# Pairing a minibinder with a DUF6510 family protein

An exposed β-strand poses a double problem for a binder: its backbone needs hydrogen-bond partners, while the greasy side chains around it need cover. The target, a DUF6510 family protein from *Streptomyces nigra*, offers such a site. An 86-residue minibinder lays its second strand along it and sets its third helix against the neighboring hydrophobic surface. All structures and binding effects here are computed, not measured.

Target sequence: MTAQDPAPPGAEHEVYVDGNALAGPLATVFAMDMSTATSQCAHCGRSGPLAGMHVYAQAPGLVARCQDCGHVMIRLVSTEGRSWLDMRGVAVLSIRTGG

Starting binder: LIKLLKEIIKELEKVLNMLKKDPKSKEAKRMFKEIKEKMARKLGFFEEDPNKVLTFRFSKDEKESKLQLKITILVLKIVGIIKRAN

Structure prediction before any mutation:
């Protein structure tokens, strides 16, 4: 189900949430808190925190897009009880492992 | 590049298995340091303050990207074990 609220004027015609929506799934995949990680878009080169990405529901999973160019950076795909993480849209991933 | 990535994965898996058996293994930690140095020279891996801020590069090629993701996950699992044992 898509959200019923309209997209902001002049910005989007799809509904998204910020990159914090990936915090749970990413913590599971990487076995650590990824909330302070940063990434670089492979398409346009923008670097920033994962929270800055625009996350969309796209069954069977989630898609995170670059906030600047809209290109897909991360896909989390679930099929037949398995989950796949696709990072082809990320050129660089920097991870702070905590103290 | 694929051959190098697969080689590094095998080396990381060995280190991970050693740390699962003995999380304080000095040999496993030495091997891990050597693998990270190889990754720095050949893959553009970079760390700021050992094991604290880790930077990984990914290819646009699907096969290479999948292997690079596996490497990232293995490195973080290893770091996680080392940190928990401290």
């Amino acid at each position: 189900m898509t959200a019923q609220d309209p997209a902001p004027p002049g910005a989007e015609h799809e509904v998204y949430v910020d990159g914090n929506a990936l915090a749970g799934p990413l913590a599971t995949v990487f076995a650590m808190d990824m909330s302070t990680a940063t990434s670089q878009c492979a398409h346009c080169g923008r670097s920033g925190p994962l929270a800055g990405m625009h996350v969309y529901a796209q069954a069977p999973g989630l898609v995170a897009r670059c906030q600047d160019c809209g290109h897909v950076m991360i896909r989390l795909v679930s099929t037949e009880g398995r989950s796949w993480l696709d990072m082809r849209g990320v050129a660089v991933l920097s991870i702070r492992t905590g103290g | 590049l694929i051959k190098l990535l697969k080689e590094i994965i095998k080396e990381l898996e060995k280190v991970l298995n050693m740390l699962k058996k003995d999380p304080k293994s000095k040999e496993a930690k030495r091997m891990f340091k050597e693998i990270k140095e190889k990754m720095a020279r050949k893959l553009g891996f970079f760390e700021e303050d050992p094991n604290k801020v880790l930077t990984f590069r990914f290819s646009k090629d699907e096969k290479e990207s999948k292997l690079q993701l596996k490497i990232t996950i293995l490195v973080l699992k290893i770091v996680g074990i080392i940190k928990r044992a401290n």

## The paired strand and its surroundings

The first candidate changes V to L at binder position 53 and D to E at 61. V53 rests on target R96, and D61, in a loop, grazes target R88. The modelled interaction is essentially unchanged, so neither mutation is kept. L53 adds contact with target I95, but E61 finds no steady partner, and binder F56 slips off I95.

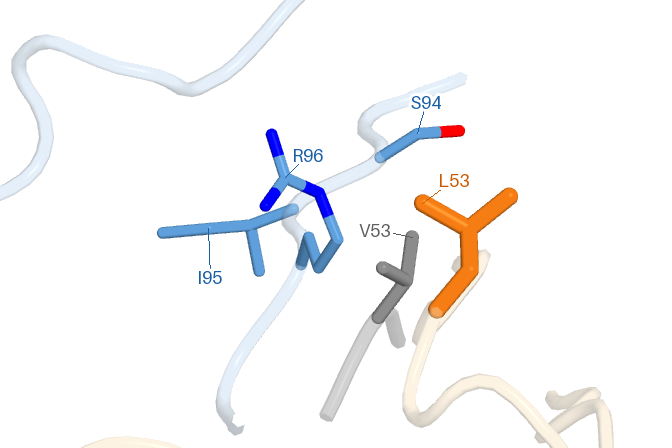
V to L at position 53 beside target S94, I95 and R96, with the old side chain gray, the new one orange and the target's residues blue. Here and below, any dashes link polar atoms that lie close in one sampled model; the text goes by what most predictions agree on, which may be fewer bonds.

Next come K to G at position 52 and K to R at 77. K52 hydrogen-bonds to target T97 through the backbone, while K77, on the helix, has no lasting contact. The modelled interaction gets stronger, and this becomes the best design so far. Glycine preserves the strand pairing, which needs no side chain. R77 bonds to the backbone of target V29 and F30 and lies against F30 and A31. That added contact may help, but neither mutation is tested alone.

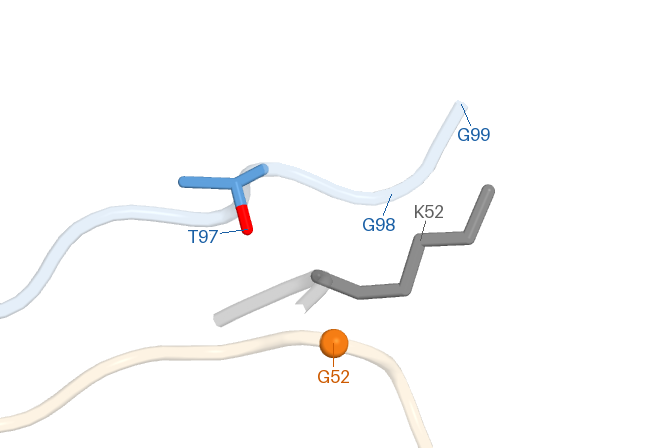
K to G at position 52, with target T97, G98 and G99.

On this background, G becomes R at position 52 and F becomes L at 56. Their backbones pair with target T97 and L93, respectively. The modelled interaction weakens sharply, and the candidate is dropped. Both pairings survive, and R52 even reaches target G98 and G99, so the contacts do not explain the loss. Leucine may fill the space beside the strand less well than a ring.

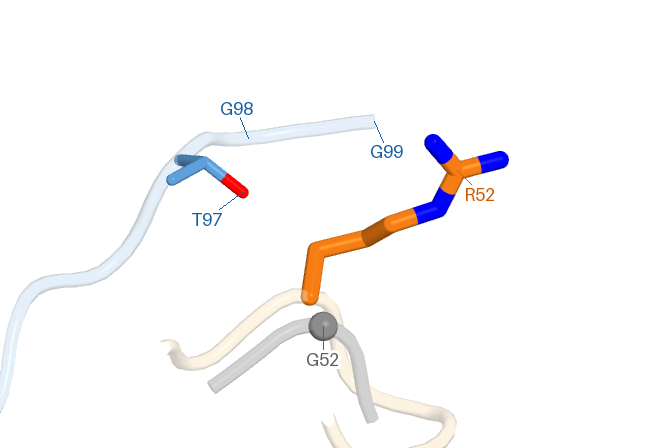
G to R at position 52, with target T97, G98 and G99.

## The binder's N-terminus

L to S at position 1 replaces a residue with no steady target contact. The result is a stronger modelled interaction, and S1 joins G52 and R77 in the best design so far. Serine makes no steady contact either. A polar residue may suit a free chain end better, but the interface offers no explanation.

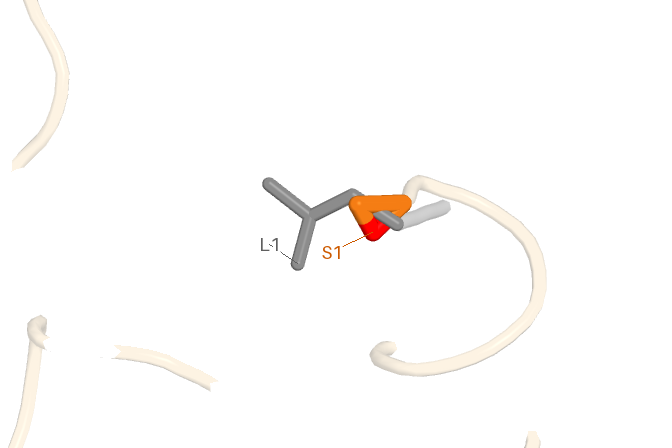
L to S at position 1, with no target residue near enough to draw.

## The strand entrance and the helix face

N to D at position 51 alters the loop leading into the strand, where N51 makes a backbone hydrogen bond with target R96. The modelled interaction holds level, and N51 stays. Aspartate keeps that bond but forms no salt bridge with the arginine.

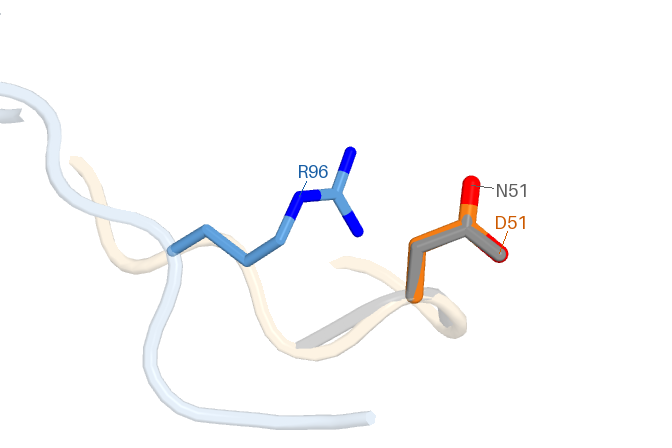
N to D at position 51, with target R96.

Another candidate trims the helix, with E to A at position 62 and L to A at 76. E62 forms a salt bridge with target R88, and L76 touches target F30, M32, M34 and I95. The modelled interaction hardly moves, and both original residues remain. The bridge disappears and A76 reaches only F30 and M32. Binder F56 regains contact with I95, perhaps compensating.

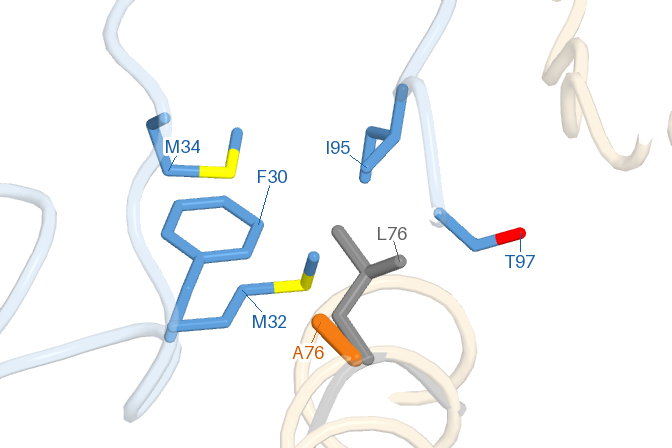
L to A at position 76, with target F30, M32, M34, I95 and T97.

N to Q at position 51 is combined with R to M at 77. N51 bonds to target R96, while R77 bonds to the target's V29 backbone and covers F30 and A31. With the modelled interaction about the same, neither is adopted. Q51 merely brushes target R96 and G98. M77 loses the hydrogen bond but keeps the packing, suggesting that a long, flexible chain can serve here without a charge.

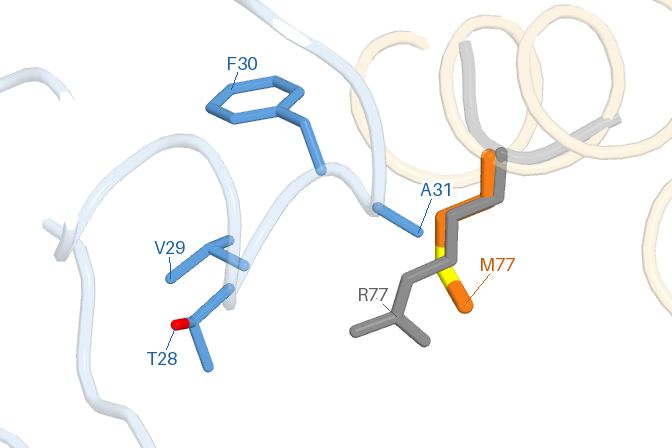
R to M at position 77, with target T28, V29, F30 and A31.

S to Y at position 65 enlarges a helix residue that only skims target R88. The modelled interaction shows no real change, so serine stays. Tyrosine lies against target M87 and R88 and bonds to their backbone, but binder F58 loses touch with target L93, possibly offsetting the gain.

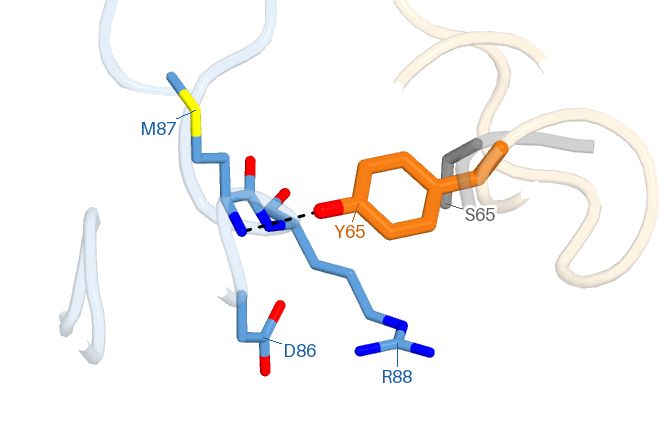
S to Y at position 65, with target D86, M87 and R88.

## The middle of the strand

F to H at position 56 comes with R to Y at 57. F56 pairs with the backbone of target L93, and R57 leans on target V92. Here the modelled interaction is much weaker, and both are discarded. The same contacts persist, leaving the cause uncertain. Like leucine earlier, histidine may be a poor substitute for the large, nonpolar phenyl ring.

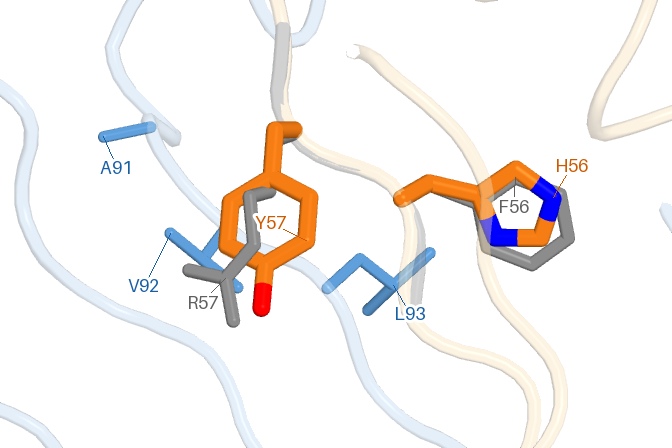
F to H at position 56 and R to Y at 57, with target A91, V92 and L93.

L to A at position 54 shortens a residue that pairs with target I95 and touches T97. This leaves the modelled interaction much as it was, and leucine is retained. Alanine keeps the backbone pairing but leaves T97, which gains a hydrogen bond from binder E48. The main chain seems to matter most here.

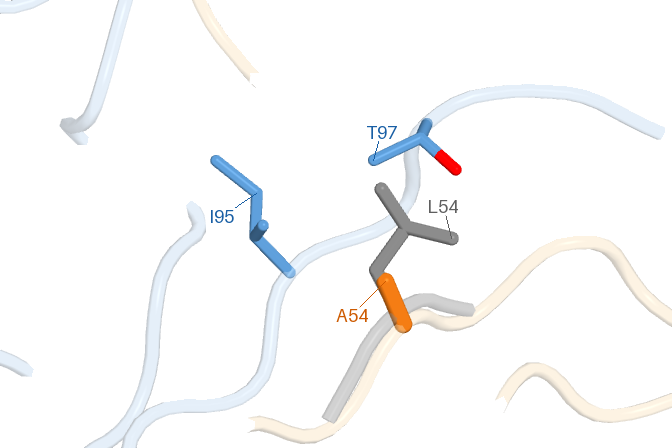
L to A at position 54, with target I95 and T97.

The next candidate takes R to L at position 57 and S to D at 65, residues that lie against target V92 and lightly touch R88, respectively. The modelled interaction neither gains nor loses, and the pair is set aside. Leucine covers V92, much as arginine's hydrocarbon stem presumably does. D65 meets R88 but also approaches the like-charged target D86.

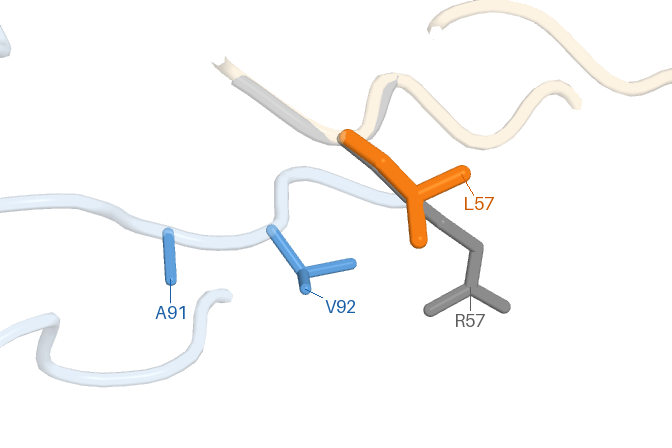
R to L at position 57, with target A91 and V92.

## The helix tip and the interface margins

R to I at position 84 changes a residue near the end of the helix that hydrogen-bonds to the backbone of target A31. A large weakening of the modelled interaction follows, so arginine stays. Isoleucine cannot make that side-chain bond and finds no steady contact. Binder F58 also leaves target L93, I73 leaves target V29, and E62 loses its salt bridge. R84 may therefore anchor the helix's placement.

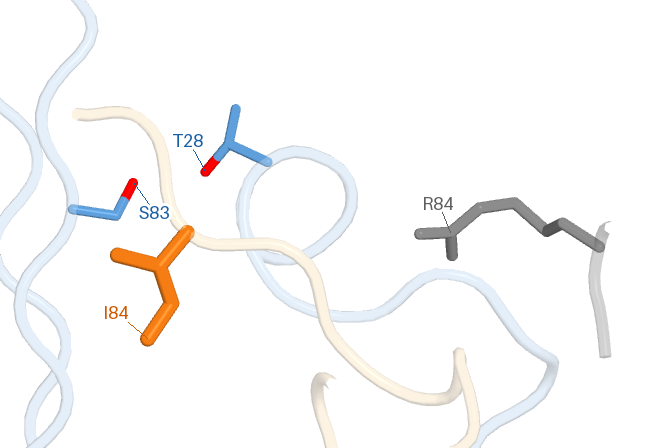
R to I at position 84, with the old binder laid onto the new pose and target T28 and S83 drawn.

N to A at position 51 revisits the residue bonded to target R96. The modelled interaction is steady, and alanine is not kept. The backbone bond survives, consistent with this side chain contributing little.

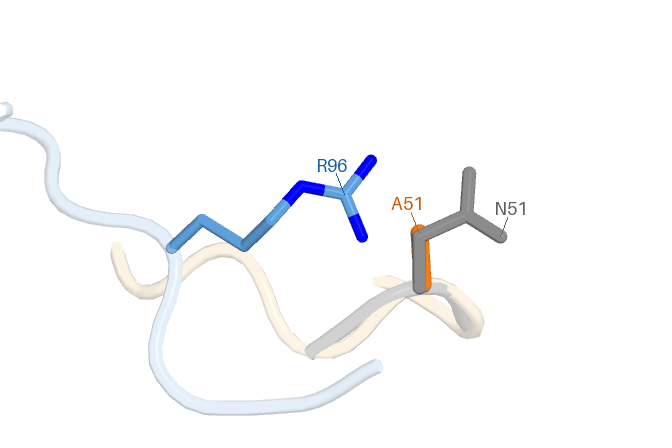
N to A at position 51, with target R96.

S to D at position 65 now appears alone, replacing the serine that grazes target R88. It makes no appreciable difference to the modelled interaction and is left out. Aspartate again sits against R88 and near target D86, so attraction and repulsion may cancel.

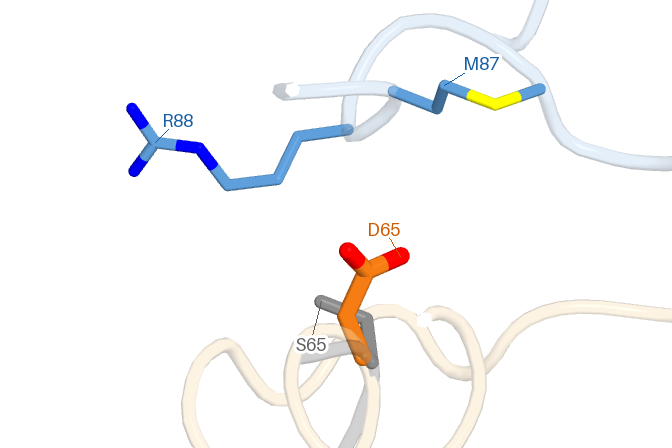
S to D at position 65, with target M87 and R88.

## Across strand and helix

F to Y at position 56 accompanies R to F at 77. F56 pairs with target L93, while R77 bonds to target V29 and covers F30 and A31. The modelled interaction gets weaker, and the candidate is passed over. Y56 keeps the pairing. F77 touches A31 and bonds to F30 through the backbone, but loses the V29 bond and the packing on F30. Either tyrosine's added hydroxyl or the rigid ring at 77 could be responsible.

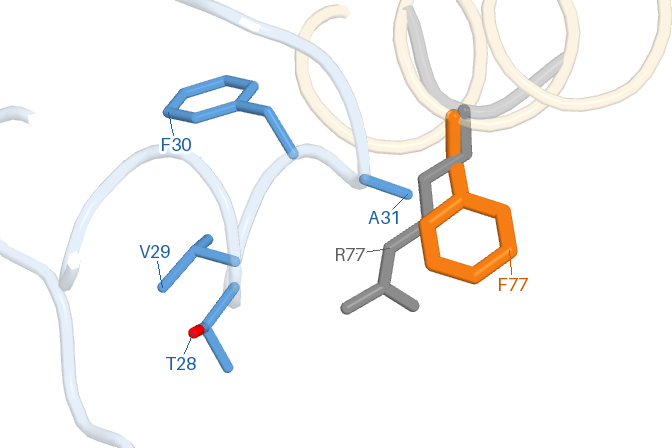
R to F at position 77, with target T28, V29, F30 and A31.

R to F at position 57 is tried with E to R at 62. R57 rests on target V92, and E62 forms the salt bridge with target R88. The modelled interaction comes out about even, and neither is carried forward. F57 still covers V92, while R62 sits against R88 despite their like charges, again suggesting that the bridge is dispensable.

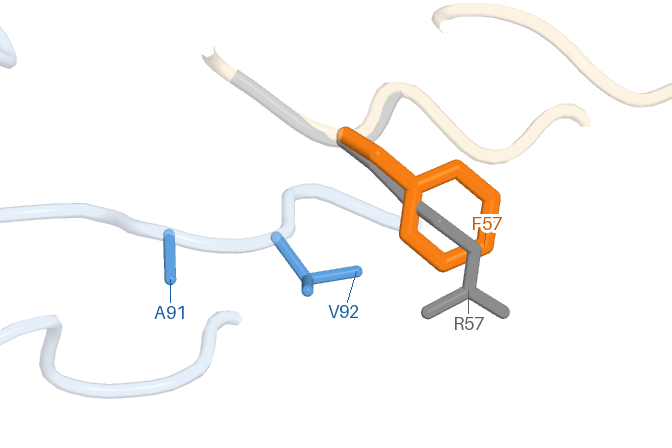
R to F at position 57, with target A91 and V92.

## What the site asks of a binder

The best design overall carries S1, G52 and R77. Its modelled interaction is much stronger than the starting binder's, and its interface is confidently predicted.

Final binder: SIKLLKEIIKELEKVLNMLKKDPKSKEAKRMFKEIKEKMARKLGFFEEDPNGVLTFRFSKDEKESKLQLKITILVLRIVGIIKRAN

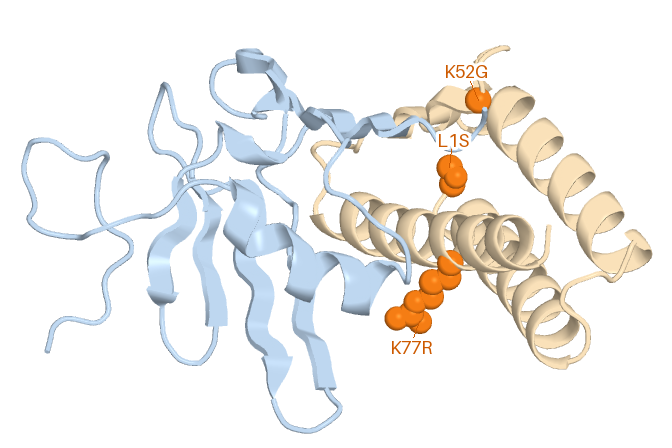
The whole final complex, with the target pale blue, the binder pale orange and side chains that differ from the start as orange spheres.

The predictions favor a binder strand, positions 52 to 58, whose backbone pairs with target A91, L93, I95 and T97. Beside it, hydrophobic binder residues F58, L69, I73 and L76 cover the target's nonpolar surface, including F30, M87 and L93, although only L76 is varied and alanine is tolerated there.

They favor arginine at binder position 84, reaching the target's A31 backbone, and phenylalanine at 56. Every candidate replacing F56 has a weaker modelled interaction, though each carries a second mutation. Glycine at 52 with arginine at 77, and serine at 1, are also favored.

Binder positions 51, 53, 54, 57, 62 and 65 appear permissive, and extra contacts or charges near target R88 bring no predicted gain. The main things to avoid are trading the hydrogen-bonding reach of R84 for a short hydrophobic side chain and, less certainly, replacing F56.